An exposed strand edge poses a mixed chemical problem: its backbone offers hydrogen bonds, while the side chains around it range from oily to charged, and a binder must replace water at each with something suitable. A nanobody faced such a site, bordered by helices and loops, on the catalytic subunit of a plant molybdopterin synthase.

Target sequence: MNSEDKTLVEIVDENKQIELAKYINYVSAPQAGAIATFSGTTRDTFEGKTVVELRYEAYVPMAIRNLKSICSSARSSWDLHSIAVAHRVGLVPVGETSVFISVSATHRADALDACKFLIDEL

Starting nanobody: EVQLVESGGRLVRTGGSLRLSCAASGFTFSSYAMGWFRQAPGKEREVVAAISSGGWITAHASFVKGRFTISRDNAKNTVYLQMNSLKPEDTAVYYCAAIRSLFSVLNDEYDYWGQGTQVTVSS

Predicted structure:
């Protein structure tokens, strides 16, 4: 962290899956004792019911700016090492990840609390 | 106590437009994602659109095919559904709902629900 806040924010193209390992690896560091992650997935209802697909839309420059602002707020509240947030746009098939958050910190409480905050602020 | 109050539902002709509103009170509106659901007689409640707490990310059911647009005004504690090019198949009771976390297609994950507003589209 120190002179560079290690934060990655991406809006992922509709034709690509979110590569979870990329974001987990981004936040990994020897000085970080904990990584907290969240994967938001599209779930069907019940077998035999009509499946509703969602089309996700974002104005990318504004979405990036707001996600970065939310990440900065998390850093003001908890002692964090790295943050990675990815949100997919377009049609996201059932069972695929629409949003992924990864947060690393020295202590697990900071990582978990910040991850929850990031989920709630999206 | 939490209240979600929908308004704007009425009878319209095929091809017409409506704007539904949902006024929220009793909770921190800006901390909740919002959804619009609909339920036709004898059918399951289904998601129509959802919007993140900050309004920067929206999702619409693929069956609306660009005809409906969800939006929100956090200063007025209100979420909207603009409905264009209405079809008889859109006839339903429309409900707004609130969820503390990321929005979902599943109605059983939402914390708070309105009483609904009837939209009827005549041929």
């Amino acid at each position: 962290m120190n002179s560079e806040d290690k934060t990655l924010v991406e809006i992922v193209d509709e034709n690509k899956q979110i590569e979870l390992a990329k974001y987990i690896n981004y936040v990994s560091a020897p000085q970080a004792g904990a990584i907290a992650t969240f994967s938001g997935t599209t779930r069907d209802t019940f077998e035999g019911k009509t499946v509703v697909e969602l089309r996700y839309e974002a104005y990318v420059p504004m979405a990036i700016r707001n996600l970065k602002s939310i990440c900065s707020s998390a850093r003001s509240s908890w002692d964090l090492h790295s943050i990675a947030v990815a949100h997919r746009v377009g049609l996201v098939p059932v069972g695929e990840t629409s949003v992924f958050i990864s947060v690393s910190a020295t202590h697990r409480a900071d990582a978990l609390d910040a991850c929850k905050f990031l989920i709630d602020e999206l | 106590e939490v209240q979600l109050v929908e308004s704007g539902g009425r009878l319209v002709r095929t091809g017409g437009s409506l704007r539904l509103s949902c006024a929220a009170s009793g909770f921190t509106f800006s901390s909740y994602a919002m959804g619009w659901f609909r339920q036709a007689p004898g059918k399951e409640r289904e998601v129509v659109a959802a919007i993140s707490s900050g309004g920067w990310i929206t999702a619409h059911a693929s069956f609306v095919k660009g005809r409906f647009t969800i939006s929100r005004d956090n200063a007025k504690n209100t979420v909207y559904l603009q409905m264009n090019s209405l079809k008889p198949e859109d006839t339903a009771v429309y409900y707004c709902a609130a969820i503390r976390s990321l929005f979902s297609v599943l109605n059983d994950e939402y914390d708070y629900w309105g009483q609904g507003t009837q939209v009827t589209v005549s041929s």

All structures and outcomes were computed, with each mutant judged by scoring a predicted interface rather than by experiment. Numbering is sequential along each chain and follows no antibody scheme.

The first mutant changed isoleucine 57 to valine in CDR2, where the binder rested against target His87. The mutation was predicted to be tolerated, and the parent sequence was kept. Valine still reached His87, suggesting that the extra methyl group contributed little.

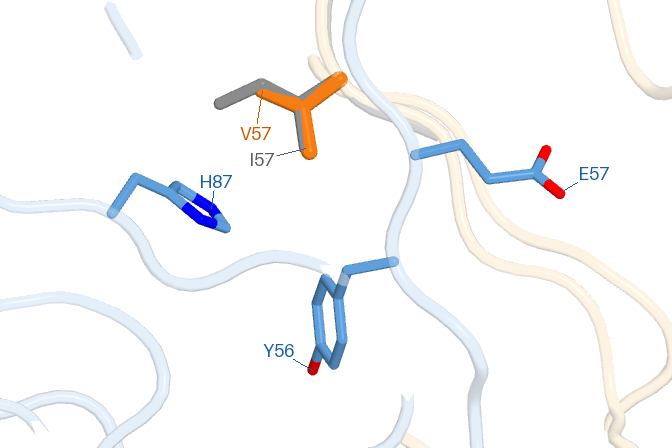
Isoleucine 57 to valine, with the old side chain gray, the new one orange, and target Tyr56, Glu57 and His87 blue. In every panel, a dashed line is a polar contact in that particular model; the discussion ignores those that don't recur across predictions.

Serine 52 to valine was paired with tryptophan 56 to valine. The serine had grazed target Leu122, and the tryptophan lay against Asn66. Predicted affinity hardly moved, and neither was retained. Binder Val56 met target Met62, Ala63 and Asn66 and made a backbone hydrogen bond with Tyr59, but losses elsewhere, including a salt bridge to target Lys49, may have offset this.

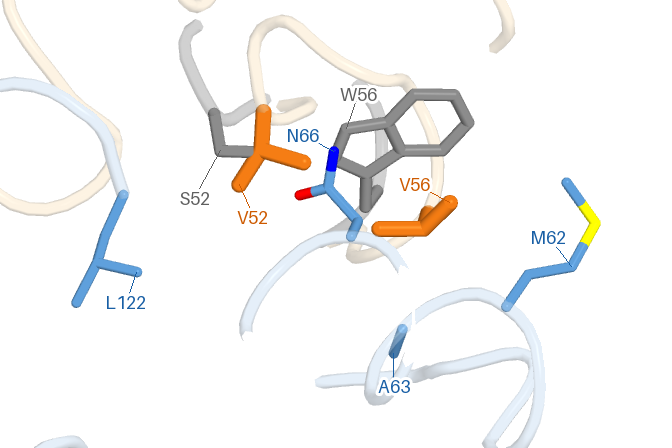
Tryptophan 56 to valine and serine 52 to valine, with target Met62, Ala63, Asn66 and Leu122.

In CDR3, arginine 100 to leucine and phenylalanine 103 to aspartate replaced a salt-bridge partner of target Asp120 and a ring touching target Tyr56. The pair scored level with the parent sequence and was set aside. The aspartate hydrogen-bonded to target Tyr56, His87 and Ser98, perhaps compensating for the lost bridge and for packing surrendered by binder Leu102.

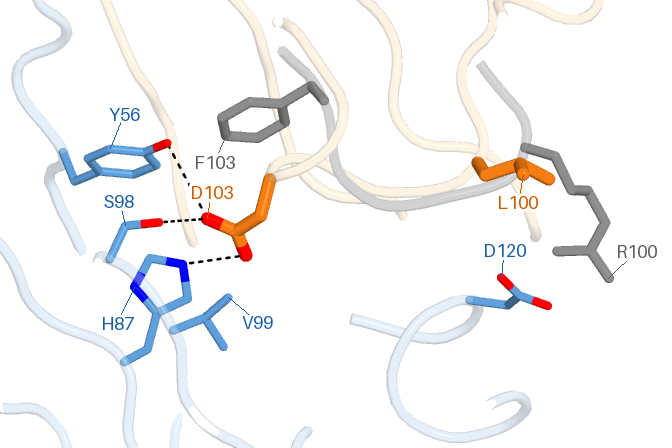
Phenylalanine 103 to aspartate and arginine 100 to leucine, with target Tyr56, His87, Ser98 and Asp120.

Threonine 58 to aspartate came with leucine 106 to aspartate. The threonine's backbone had paired with target Glu57, while the leucine leaned on Arg43. Predicted affinity fell sharply, and the nanobody could not be placed reliably. Repulsion from Glu57 or loss of the leucine's packing could have been responsible.

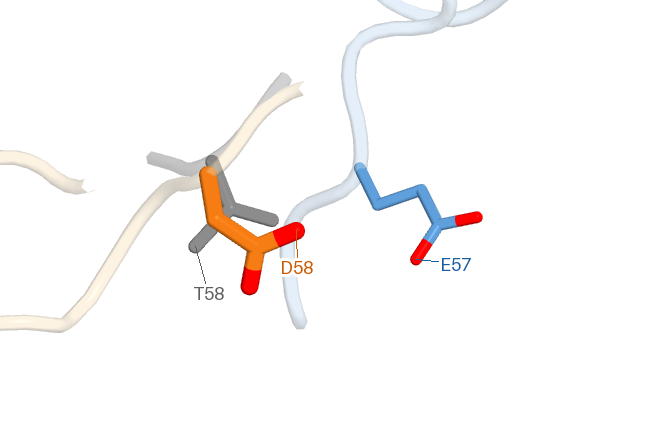
Threonine 58 to aspartate, with target Glu57.

The next mutant combined serine 101 to tyrosine, at the fringe of target Ile119 and Asp120, with phenylalanine 103 to arginine, against target Tyr56. It was inferior by the score. No dependable structure emerged to distinguish the effect of added bulk from that of added charge.

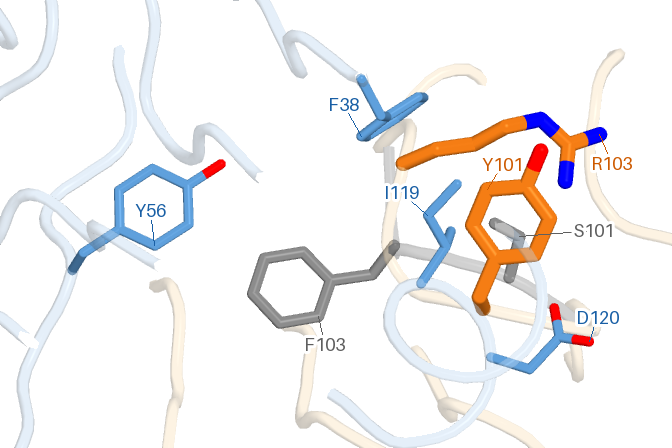
Serine 101 to tyrosine and phenylalanine 103 to arginine, with target Phe38, Tyr56, Ile119 and Asp120.

Tryptophan 56 to serine and threonine 58 to lysine altered the residues touching target Asn66 and Glu57. Together they were predicted to impair binding. The modelled arrangement was uncertain, so lost nonpolar surface at binder position 56 remained only a possible cause.

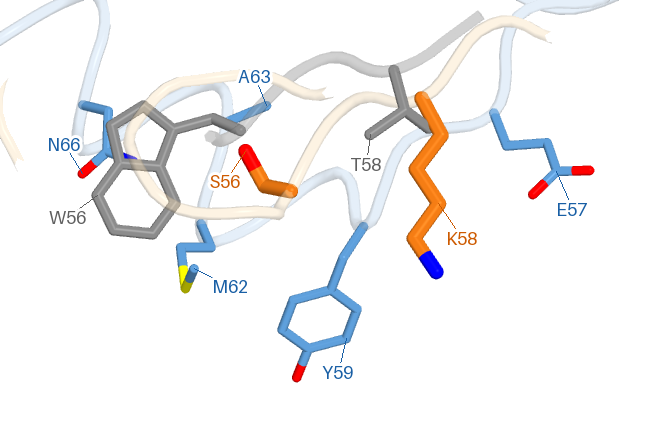
Tryptophan 56 to serine and threonine 58 to lysine, with target Glu57, Tyr59 and Asn66.

Serine 31 to arginine, in CDR1 and just within reach of target Asp120, accompanied tryptophan 56 to phenylalanine, against Asn66. Predicted affinity rose, and this mutant became the parent sequence. The arginine formed a salt bridge with target Glu121, while the phenylalanine settled on helical Met62, Ala63 and Asn66 and paired its backbone with Tyr59. Either mutation might have supplied the gain.

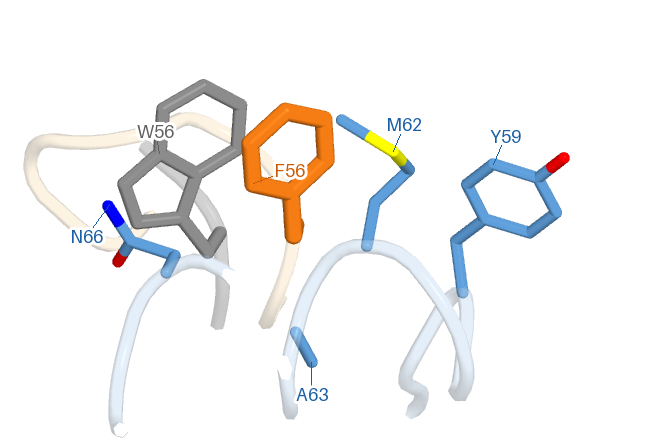
Tryptophan 56 to phenylalanine, with target Tyr59, Met62, Ala63 and Asn66.

Phenylalanine 56 to serine and isoleucine 57 to serine then changed both that helix contact and the neighbor of target His87. The combination was predicted to be severely damaging and gave no trustworthy complex. Two small polar groups probably could not cover the surface that the hydrophobic pair had buried.

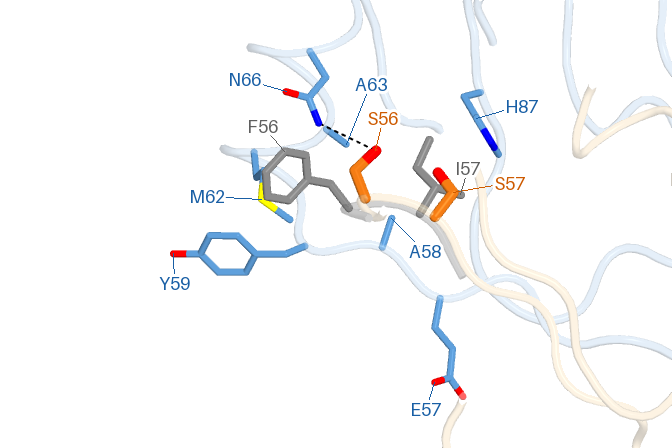
Phenylalanine 56 to serine and isoleucine 57 to serine, with target Met62, Ala63, Asn66 and His87.

Leucine 106 to tyrosine was made alone, at the contact with target Arg43. It was expected to enhance affinity and was carried forward. Tyrosine kept that packing, hydrogen-bonded to both the backbone and side chain of Arg43, and reached target Phe46 and Val51. A broad ring with a polar tip appeared to suit this partly charged, partly oily patch.

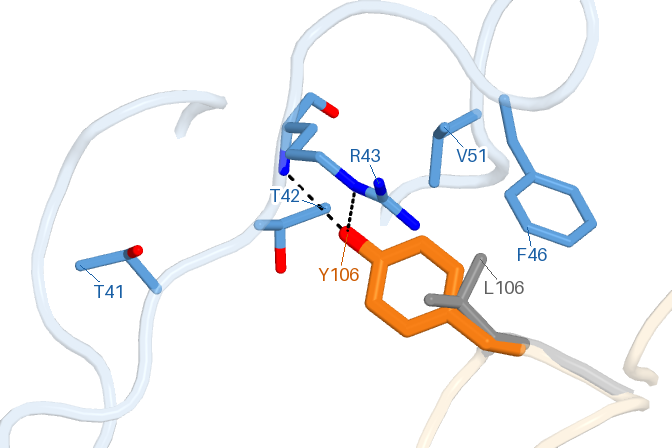
Leucine 106 to tyrosine, with target Arg43, Phe46 and Val51.

Serine 52 to lysine, near target Leu122, was combined with valine 105 to leucine, on Val51 and Leu54. Predicted affinity was essentially unchanged, so the parent sequence stood. The lysine touched target His87 and hydrogen-bonded to the Leu122 backbone, but the leucine no longer reached Val51. Gains and losses may have cancelled.

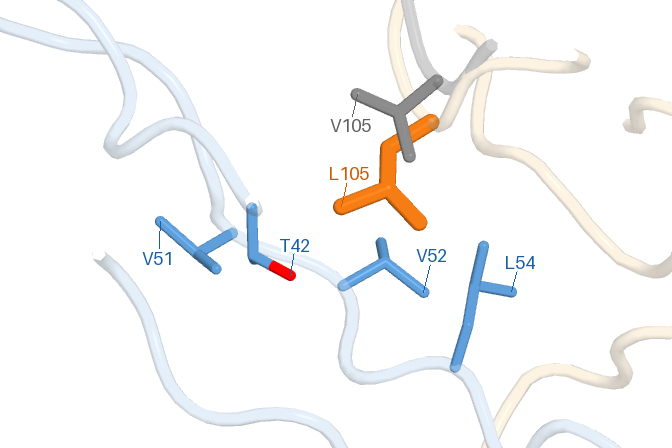
Valine 105 to leucine, with target Val51, Val52 and Leu54.

Serine 101 to asparagine and leucine 102 to tyrosine followed. The serine had hydrogen-bonded to target Asp120, and the leucine sat among Phe38, Ile119 and Leu122. This mutant was expected to reduce affinity. Although tyrosine bonded to target His87, the Phe38 contact and the Asp120 bond both disappeared, and either loss could have mattered.

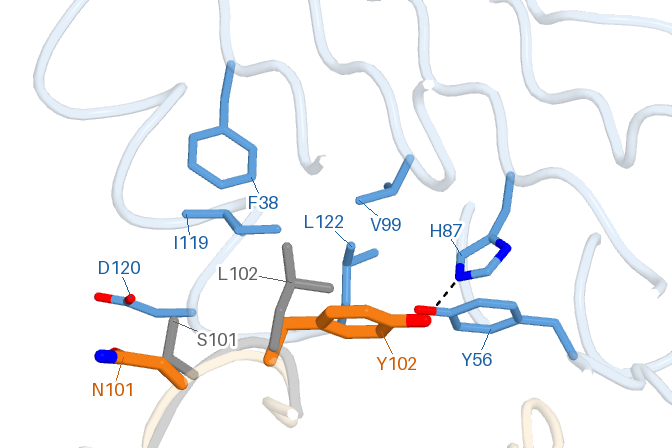
Leucine 102 to tyrosine and serine 101 to asparagine, with target Phe38, His87, Ile119 and Asp120.

Isoleucine 57 to histidine, against target His87, was tested with valine 105 to methionine, against Val51 and Leu54. A large fall in predicted affinity resulted, without a credible binding geometry. A polar ring or a longer chain might have fitted poorly, but no contacts were available to explain the result.

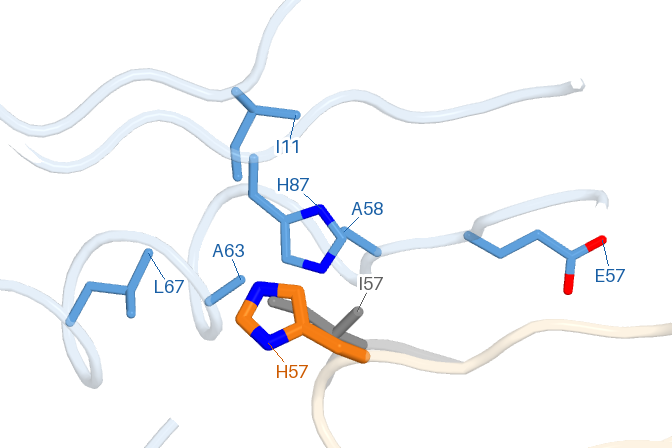
Isoleucine 57 to histidine, with target Ile11, Ala63, Leu67 and His87.

Serine 101 to threonine changed the hydrogen-bond partner of target Asp120, and asparagine 107 to arginine changed a residue that brushed Phe46. Superior by the score, the pair entered the parent sequence. Threonine preserved the bond, packed against Asp120 and added a bond to the backbone of target Ile119, while arginine formed a salt bridge with Glu47. Both plausibly helped.

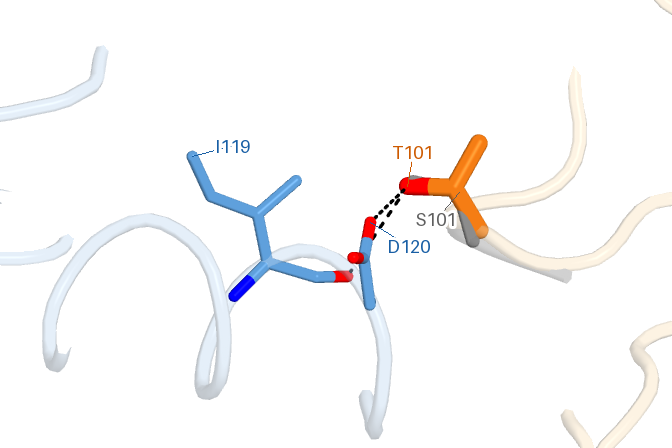
Serine 101 to threonine, with target Ile119 and Asp120.

Valine 105 to proline, on target Val51 and Leu54, was predicted to be tolerated but was not adopted. Proline kept both contacts, consistent with one compact hydrocarbon side chain standing in for another.

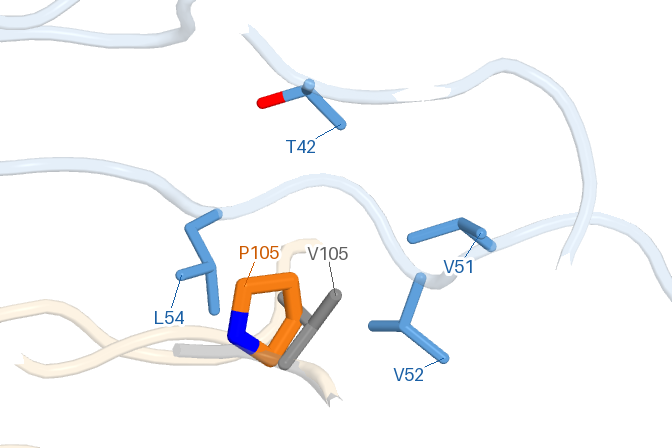
Valine 105 to proline, with target Val51, Val52 and Leu54.

Alanine 59 to threonine, against target Leu54 and Tyr56, was joined by leucine 102 to tyrosine, among Phe38, Ile119 and Leu122. Predicted affinity fell. Threonine bonded to the backbone of target Arg55 but left Leu54, and tyrosine again gained His87 while losing Phe38. The repeated pattern cast suspicion on the tyrosine, although it had not been tested alone.

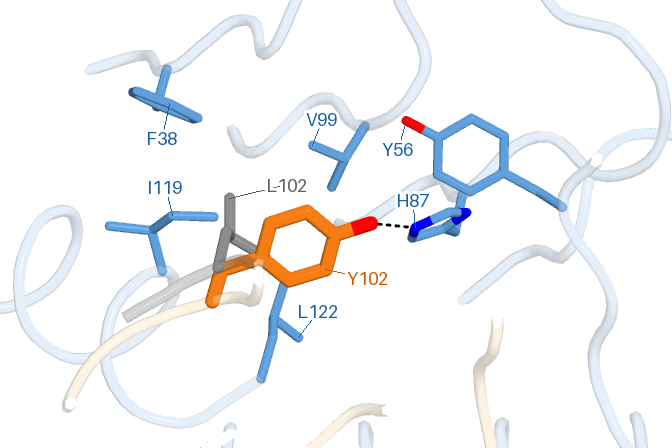
Leucine 102 to tyrosine, with target Phe38, His87, Val99, Ile119 and Leu122.

Phenylalanine 56 to tryptophan was coupled with valine 105 to proline. The phenylalanine had covered target Tyr59, Met62, Ala63 and Asn66, and the valine Val51 and Leu54. The mutations were predicted to improve binding and were kept. Proline held the same contacts, while tryptophan gave up target Tyr59 and Met62 for Leu67, His87 and Leu122, hydrogen-bonding to the Leu122 backbone. Since proline alone had been neutral, the tryptophan probably helped, possibly in concert with it. The same residue had touched only Asn66 at the start, suggesting that its fit depended on the surrounding sequence.

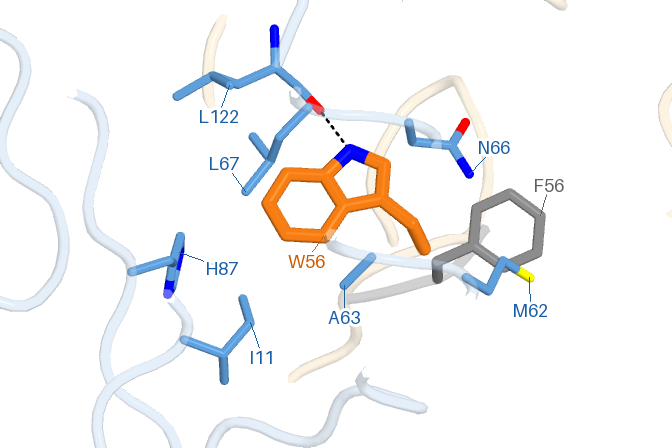
Phenylalanine 56 to tryptophan, with target Ala63, Asn66, Leu67, His87 and Leu122.

This mutant was the best overall and far superior to the start by the score. It differed from the starting nanobody at Arg31, Thr101, Pro105, Tyr106 and Arg107.

Final nanobody: EVQLVESGGRLVRTGGSLRLSCAASGFTFSRYAMGWFRQAPGKEREVVAAISSGGWITAHASFVKGRFTISRDNAKNTVYLQMNSLKPEDTAVYYCAAIRTLFSPYRDEYDYWGQGTQVTVSS

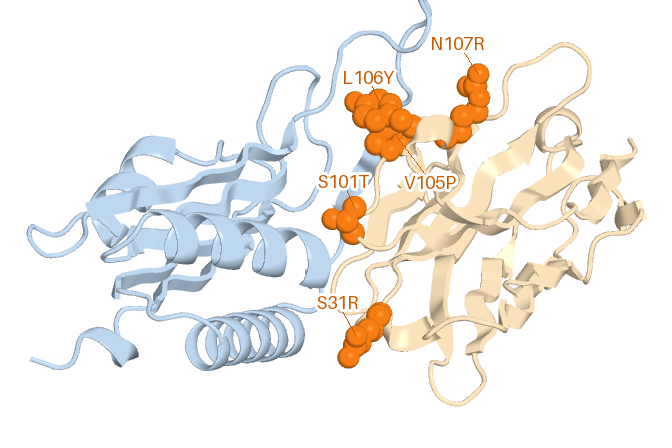
The final complex, with the target pale blue, the binder pale orange, and side chains that differ from the start as orange spheres.

The predictions favored a binder that paired its backbone at positions 58, 60 and 62 with target Glu57, Arg55 and Glu53, and surrounded that pairing with nonpolar packing. On the binder, this meant an aromatic ring at 56, a branched aliphatic residue at 57, alanine at 59, leucine at 102 and a compact hydrophobic residue at 105. The clearest single preference was tyrosine at 106, facing target Arg43 and Phe46. Threonine at 101 and arginine at 107, facing target Asp120 and Glu47, were favored as a pair.

The predictions argued against binder combinations carrying serine at 56, polar residues at 57, charge at 58, or tyrosine at 102, and against Tyr101 with Arg103, though each warning rested on double mutants. New hydrogen bonds alone did not ensure a higher predicted affinity, and they tended to pay when nearby packing was preserved or extended.